# Editing a minibinder against a DUF2116 zinc-ribbon protein

How can a small helical binder fit a surface that mixes aromatic rings, exposed backbone and charges of both signs? That is the problem posed by this site on a DUF2116 family Zn-ribbon domain-containing protein from Bacteroidota.

Target: MEKVCKECGDKFAGRSDAKFCSDQCRSSFNNKENGYQSSYVRKINAVLRRNRKILSDLNTAEGTEVTASELGRKGFDFEFFTTTYTTPKGEMYQYCYDQGYIEKEPDVFVLVSMEDYD

Starting binder, 71 residues: GEEDEIYAAMYRYVRFFRRNAHRMSLRELRELYRELARLYREAKELGMSERYLEYIERLMERVRAEIRRRQ

This is the structural model for those sequences.
Amino acid sequence: MEKVCKECGDKFAGRSDAKFCSDQCRSSFNNKENGYQSSYVRKINAVLRRNRKILSDLNTAEGTEVTASELGRKGFDFEFFTTTYTTPKGEMYQYCYDQGYIEKEPDVFVLVSMEDYD
Amino acid sequence: GEEDEIYAAMYRYVRFFRRNAHRMSLRELRELYRELARLYREAKELGMSERYLEYIERLMERVRAEIRRRQ
Repeated sequence: MEKVCKECGDKFAGRSDAKFCSDQCRSSFNNKENGYQSSYVRKINAVLRRNRKILSDLNTAEGTEVTASELGRKGFDFEFFTTTYTTPKGEMYQYCYDQGYIEKEPDVFVLVSMEDYD
Repeated sequence: GEEDEIYAAMYRYVRFFRRNAHRMSLRELRELYRELARLYREAKELGMSERYLEYIERLMERVRAEIRRRQ
């Protein structure tokens, strides 16, 4: 069965499930995929670390309040957090590792930190 | 300032999409995409950082992916 290699685009004879014309092309394709995945993971980790630092730097006193605009000005990325924590009263916090926030009123956040982080 | 409005709007779009994406209609998703595209252009004209523009673009890509899933 004539097939087209997913890496180099050359025609080759192969089984119906064959995707690559050679082991070299298969390895090259997989290496590119693995490199992309590793780069994406590092990018997201950088976002989370930056978010944590922003929260930590701003949280200089108990009960510190910040606005969405203030967080945005510092480069905070609201899309990413590591976990959420809901108190017995139903209050929901978002955390970037050990530094967190809760929306008290629209666009207004109280900053918190964990005493312990497992 | 005008940048502050962009920062606040971006937060509200992220929150809105996170809470509502699963129940939004195709029309609503397309409207959100257009709103984000306008926000992107405003941010670019104000000279906001490349990193911030990428942040807006990432949400736009998530909205676009949801539109494609529905089609």

All structures and binding effects here are computed predictions, not laboratory measurements.

Binder helix 1 runs past target S69, R73, F78 and E103, while helix 3 faces target R50 and the loop from G75 to F81. Each variant is built on the best design so far, called the reference, and compared with it. Residues belong to the binder unless marked as the target's.

## R51E and Y55W

Problem: How does R51E with Y55W fare against the starting reference?

Solution: It is predicted to fare far worse. In helix 3, R51 and Y55 hydrogen-bond to the backbone of target G75 and F78, respectively. Glutamate might complement target R50, and tryptophan might crowd the loop, but the variant cannot be placed reliably, so the cause stays open.

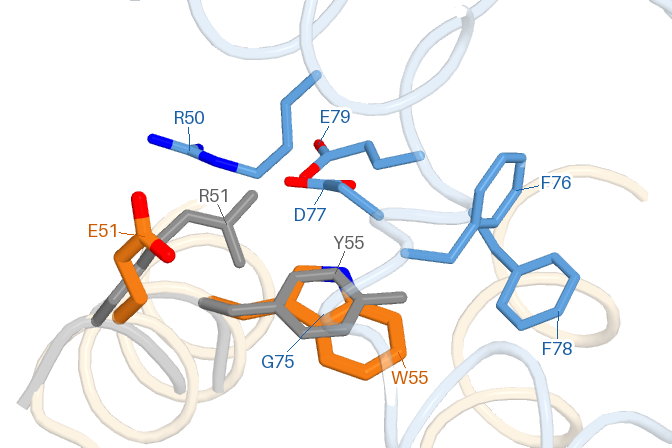
R51E and Y55W are overlaid on the reference pose, with old side chains gray, new ones orange, and target residues, including R50, D77 and F78, blue. Dashes in these pictures mark polar contacts in a single prediction; a bond that most other predictions lack is treated as absent in the text.

## Y11F and R51H

Problem: Does Y11F with R51H damage binding?

Solution: It does; predicted binding suffers badly. Y11 in helix 1 sits against target A68, F78 and F109 and hydrogen-bonds to target E103. Phenylalanine lacks its hydroxyl, while histidine shortens position 51. No dependable pose emerges, and neither edit can be singled out.

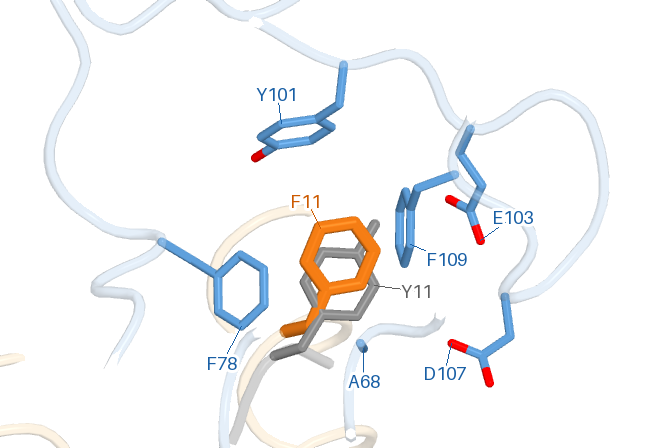
Y11F is shown among target A68, F78, E103 and F109.

## Y55N

Problem: Does Y55N leave binding better or worse?

Solution: Worse, by prediction. Asparagine still touches target D77, but the backbone hydrogen bond moves from target F78 to F76. R58 also loses its salt bridge to target E79 and approaches target R50, possibly adding repulsion where R51 already brings positive charge.

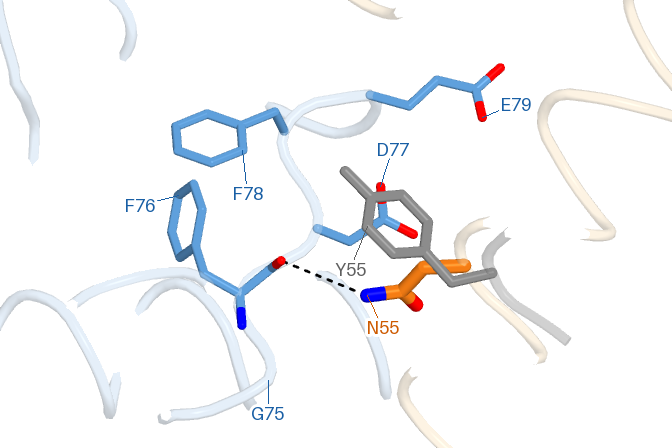
Y55N appears beside target G75 through E79.

## R51V and Y55N

Problem: Does R51V with Y55N weaken or strengthen the association?

Solution: Neither, in the model, so the reference stands. V51 rests against target R50 and G75 without arginine's charge, and N55 bonds to the backbone of target G75 and F76. Valine offsets the cost of Y55N alone, plausibly by easing repulsion.

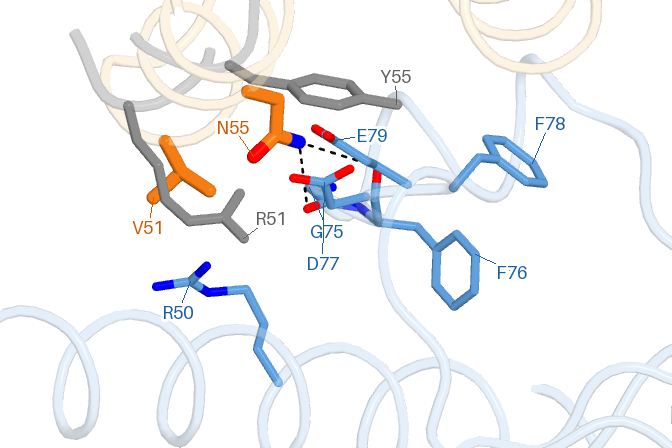
R51V and Y55N appear with target R50 and G75 through E79.

## A8V

Problem: Should A8V be avoided?

Solution: Not necessarily; it is predicted to be neutral, and the reference is unchanged. A8 in helix 1 only grazes the target. Valine reaches target S69, but D4 loses a backbone hydrogen bond there, perhaps cancelling the gain.

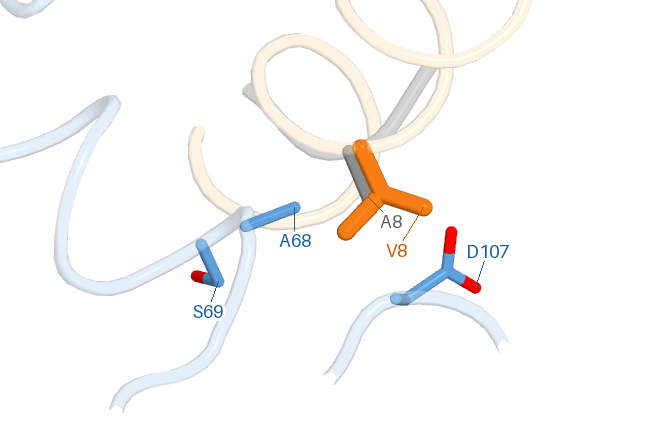
A8V is shown near target A68, S69 and D107.

## Y52W

Problem: How does Y52W compare with the reference?

Solution: It is predicted to fare worse. Y52 in helix 3 skims target G72, whereas tryptophan presses against it and bonds to its backbone. These added contacts do not explain the loss.

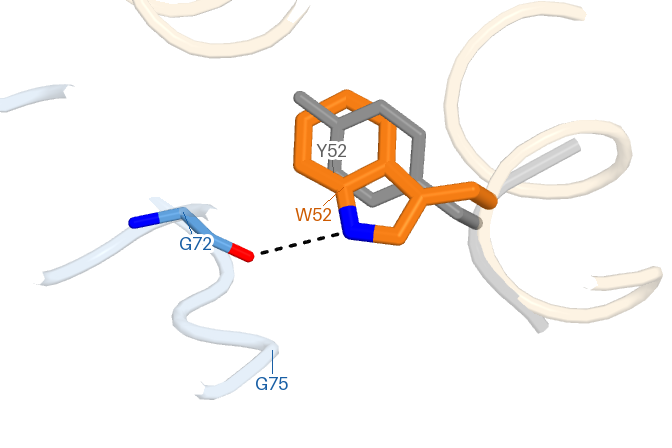
Y52W appears beside target G72 and G75.

## A8V and R51V

Problem: Does A8V with R51V harm binding?

Solution: It doesn't; predicted binding improves, and both edits enter the reference. V8 meets target S69, while V51 gives up the bond to target G75 and only brushes target R50. Since A8V alone is neutral, removing the charge beside that arginine is the likelier cause.

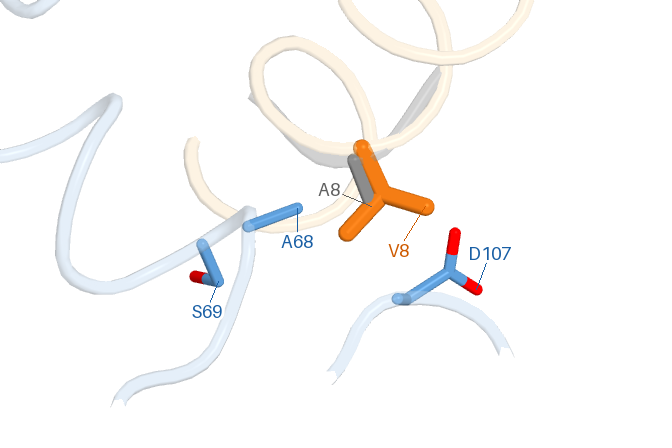
A8V is drawn with target A68, S69 and D107.

## V14T

Problem: Is binding better or worse with V14T?

Solution: Better, as modelled, and T14 is carried forward. Both side chains lie against target F78 and E79 from helix 1. Threonine's similar shape and added hydroxyl may suit this partly polar spot, though it forms no new hydrogen bond with the target. Small contact shifts around target S69 and R50 offer no clear explanation.

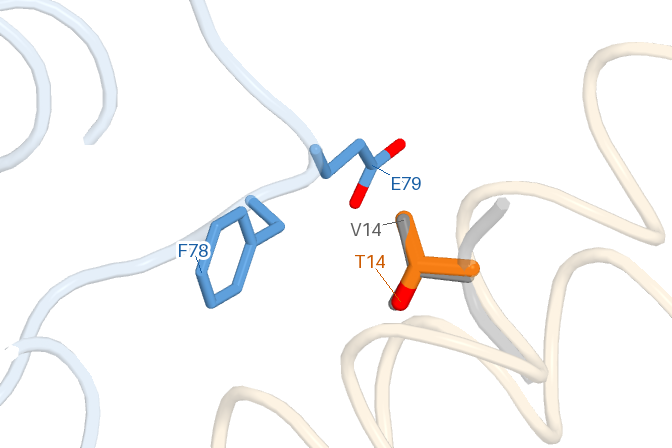
V14T is shown against target F78 and E79.

## Y52F and Y55N

Problem: Does Y52F with Y55N loosen or tighten the association?

Solution: It is predicted to tighten it, and both edits are kept. F52, like tyrosine, hardly reaches target G72. N55 trades contact with target F78 for backbone bonds to target G75 and F76. E3 gains a salt bridge to target R73, while R58 loses one to target E79. Asparagine seems to suit this loop when position 51 is valine, but its share of the gain is not isolated.

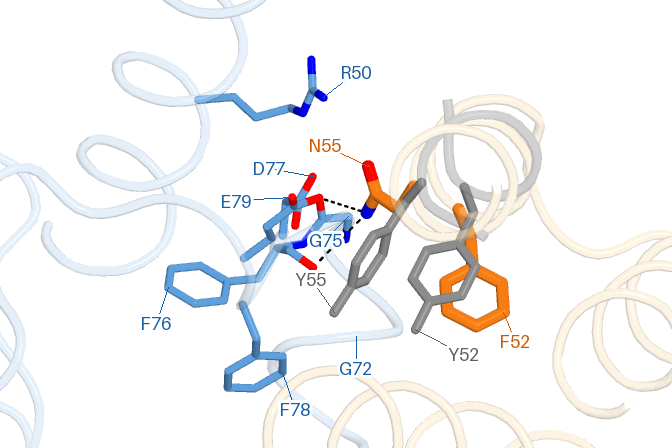
Y52F and Y55N appear with target R50, G72 and G75 through E79.

## R12V

Problem: Is R12V an edit to avoid?

Solution: Yes, predicted binding drops. R12 in helix 1 forms a salt bridge with target D107, whereas short, uncharged valine makes no lasting contact. That loss probably matters, though E3 also loses its bridge to target R73.

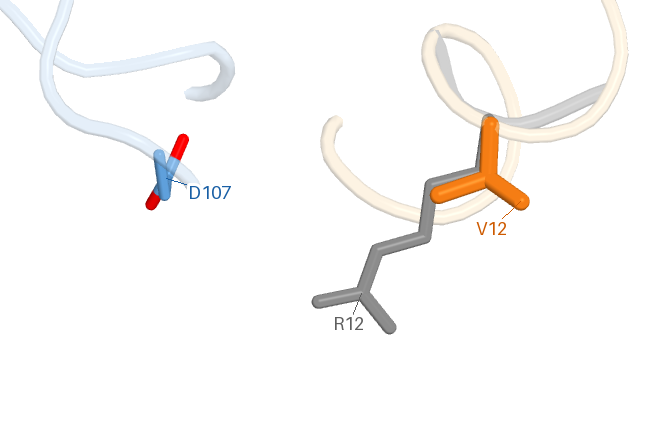
R12V is shown near target D107.

## T14R and N55Y

Problem: How does the variant with T14R and N55Y fare?

Solution: Far worse in the prediction, with no trustworthy pose. Arginine may crowd target F78 and E79 where threonine fits, and tyrosine replaces the amide that bonds to target G75 and F76. Earlier references tolerate Y55, which casts suspicion on T14R without isolating it.

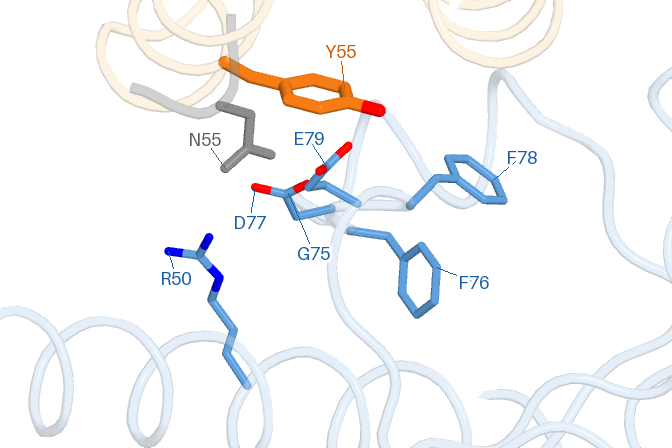
N55Y appears with target R50 and G75 through E79.

## D4E and F52W

Problem: Does D4E with F52W damage binding?

Solution: It does; modelled binding suffers greatly. D4 in helix 1 hydrogen-bonds to target S69 and pairs with target R73. Glutamate's extra length may upset that geometry, while tryptophan adds bulk near target G72. The variant's placement is too uncertain to check either idea.

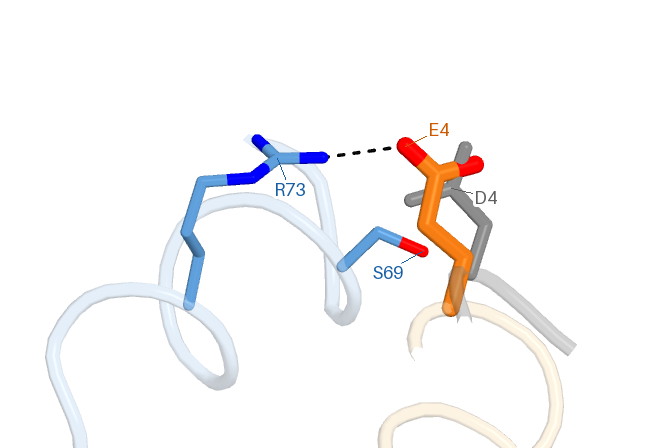
D4E is shown beside target S69 and R73.

## Y11F and L59I

Problem: Does Y11F with L59I leave binding better or worse?

Solution: Far worse, as computed. F11 keeps the ring contacts and adds target D107, but loses the hydrogen bond to target E103. Position 59 in helix 3 only grazes target E79 either way, so the missing hydroxyl is the likelier cause, although isoleucine could disturb the helix.

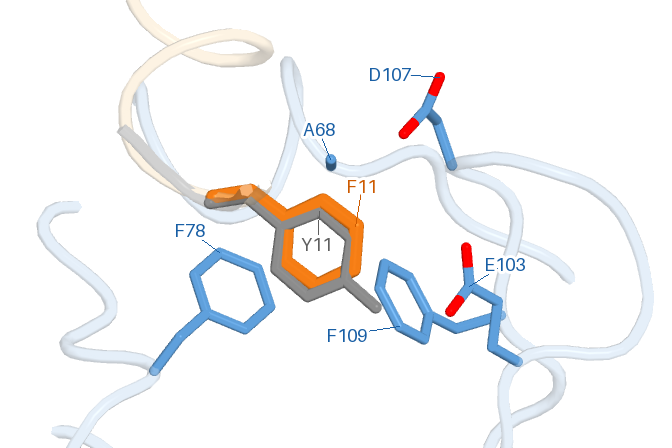
Y11F appears among target F78, E103, D107 and F109.

## R15K and R38A

Problem: Does R15K with R38A weaken or strengthen the association?

Solution: It is predicted to do neither, and the edits are not kept. Lysine preserves the salt bridge from helix 1 to target E103, suggesting that either positive side chain serves. Position 38 in helix 2 makes no sustained target contact before or after.

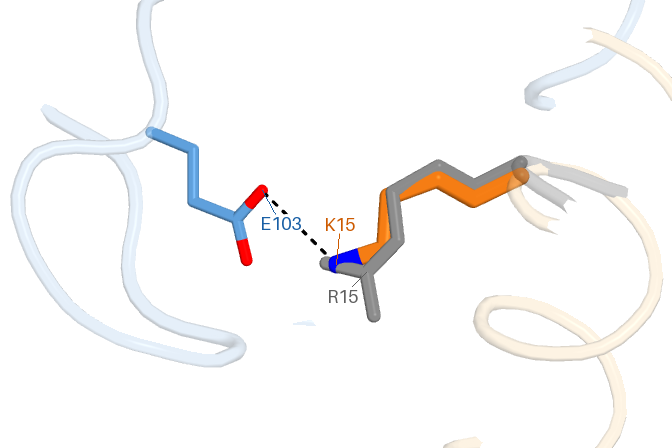
R15K is drawn with target E103.

## N55D

Problem: Should N55D be avoided?

Solution: Yes, predicted binding drops sharply. Aspartate matches asparagine in size but cannot donate hydrogen bonds to the backbone of target G75 and F76, and it sets a negative charge beside target D77. Both effects probably contribute, and E3, D4 and V51 lose contacts too.

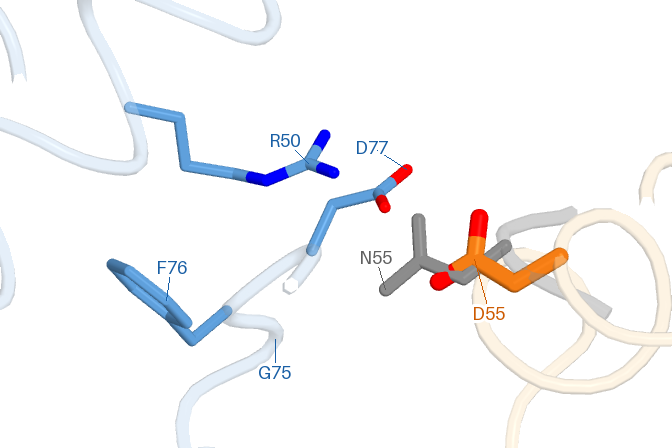
N55D appears near target R50, G75, F76 and D77.

## V8F and V51A

Problem: How does V8F with V51A compare with the reference?

Solution: It is expected to bind worse. F8 leans on target D107, which valine only skims, and R12 loses its salt bridge there; Y11 also loses contact with target A68. Alanine largely gives up V51's packing against target R50 and G75. Either crowding or lost packing could be responsible.

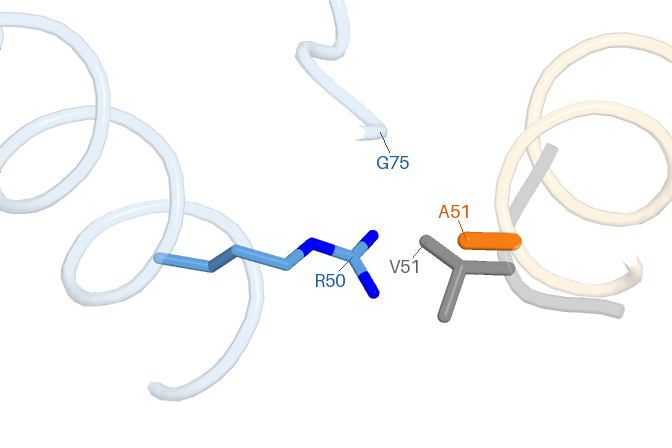
V51A is shown with target R50 and G75.

## Y11F and N55A

Problem: Does Y11F with N55A impair binding?

Solution: It does, severely, in the model. F11 stays in contact but cannot bond to target E103, and A55 drops the bonds to target G75 and F76, scarcely reaching target D77. Losing polar anchors on both helices plausibly explains the decline.

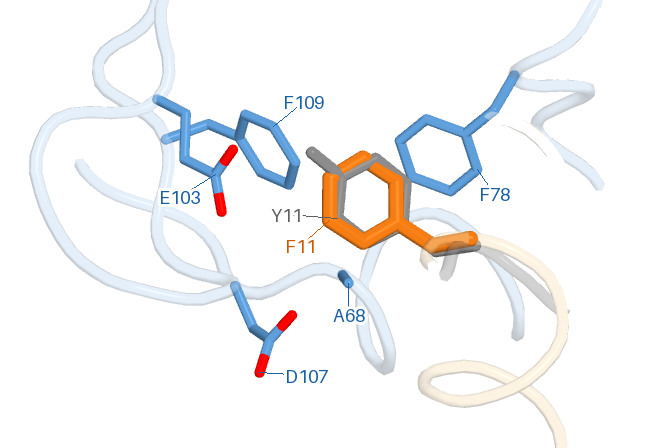
Y11F is drawn among target A68, F78, E103 and F109.

## Y7K and L59D

Problem: Is binding better or worse with Y7K and L59D?

Solution: Far worse by prediction, and the pose is unresolved. Y7 in helix 1 lies across target S69, G72 and R73. Lysine could repel that arginine, and aspartate could repel target E79, but these remain guesses.

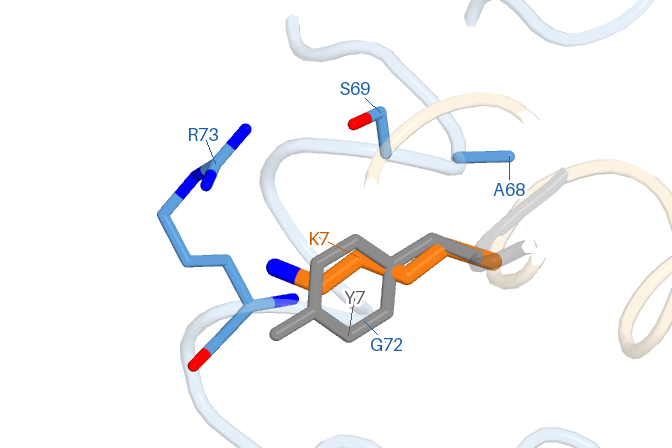
Y7K is overlaid on the reference pose near target S69, G72 and R73.

## Y11V

Problem: Does Y11V weaken or strengthen the association?

Solution: It greatly weakens the predicted association. Valine still touches target A68 and F78 but no longer reaches target E103 or F109, and E3 loses its bridge to target R73. This single edit suggests that a small hydrophobic group cannot replace tyrosine's ring and hydroxyl.

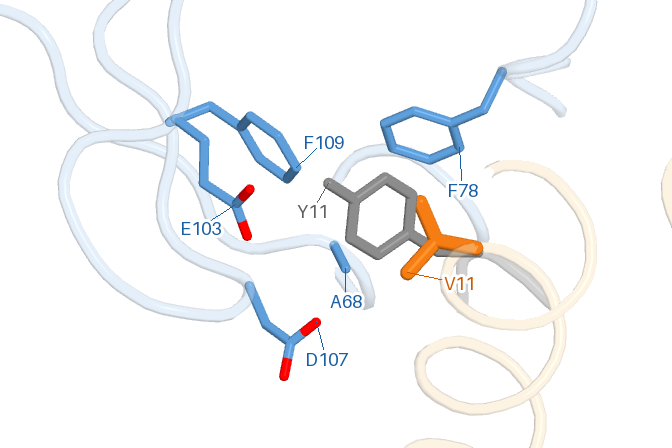
Y11V appears among target A68, F78, E103 and F109.

## What this target wants from a binder

The best design carries A8V, V14T, R51V, Y52F and Y55N. It is predicted to bind far better than the start, with a confidently modelled interface.

Final binder: GEEDEIYVAMYRYTRFFRRNAHRMSLRELRELYRELARLYREAKELGMSEVFLENIERLMERVRAEIRRRQ

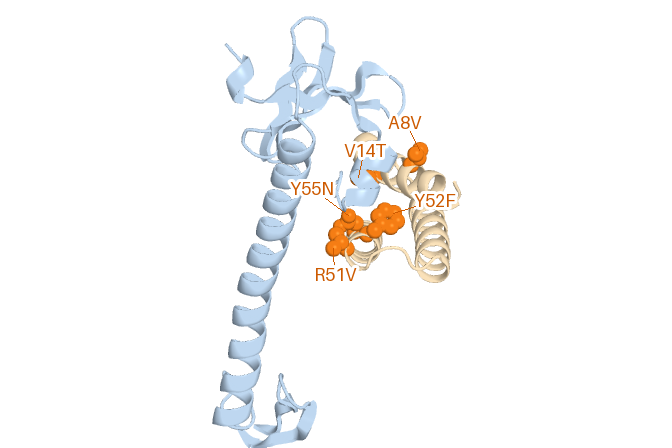
The final complex shows the target in pale blue, the binder in pale orange and the changed side chains as orange spheres.

On helix 1, the predictions favor tyrosine at 11, with its ring against target F78 and F109 and its hydroxyl at target E103. They also favor threonine at 14 and arginine at 12, opposite target D107, while 15 accepts arginine or lysine. D4 and Y7 seem worth keeping near target S69 and R73, though the evidence comes from paired edits.

On helix 3, they favor uncharged valine at 51 together with asparagine at 55, which bonds to the target loop's backbone. R58 and R62 pair with target D77 and E79, and R18 on helix 1 meets target F78 and F81, but these three are untested.

The predictions argue against aspartate at 55, tryptophan at 52 and replacing Y11. Overall, they favor side chains that match the target's hydrogen-bonding groups and neighbouring charges over ones that simply add bulk.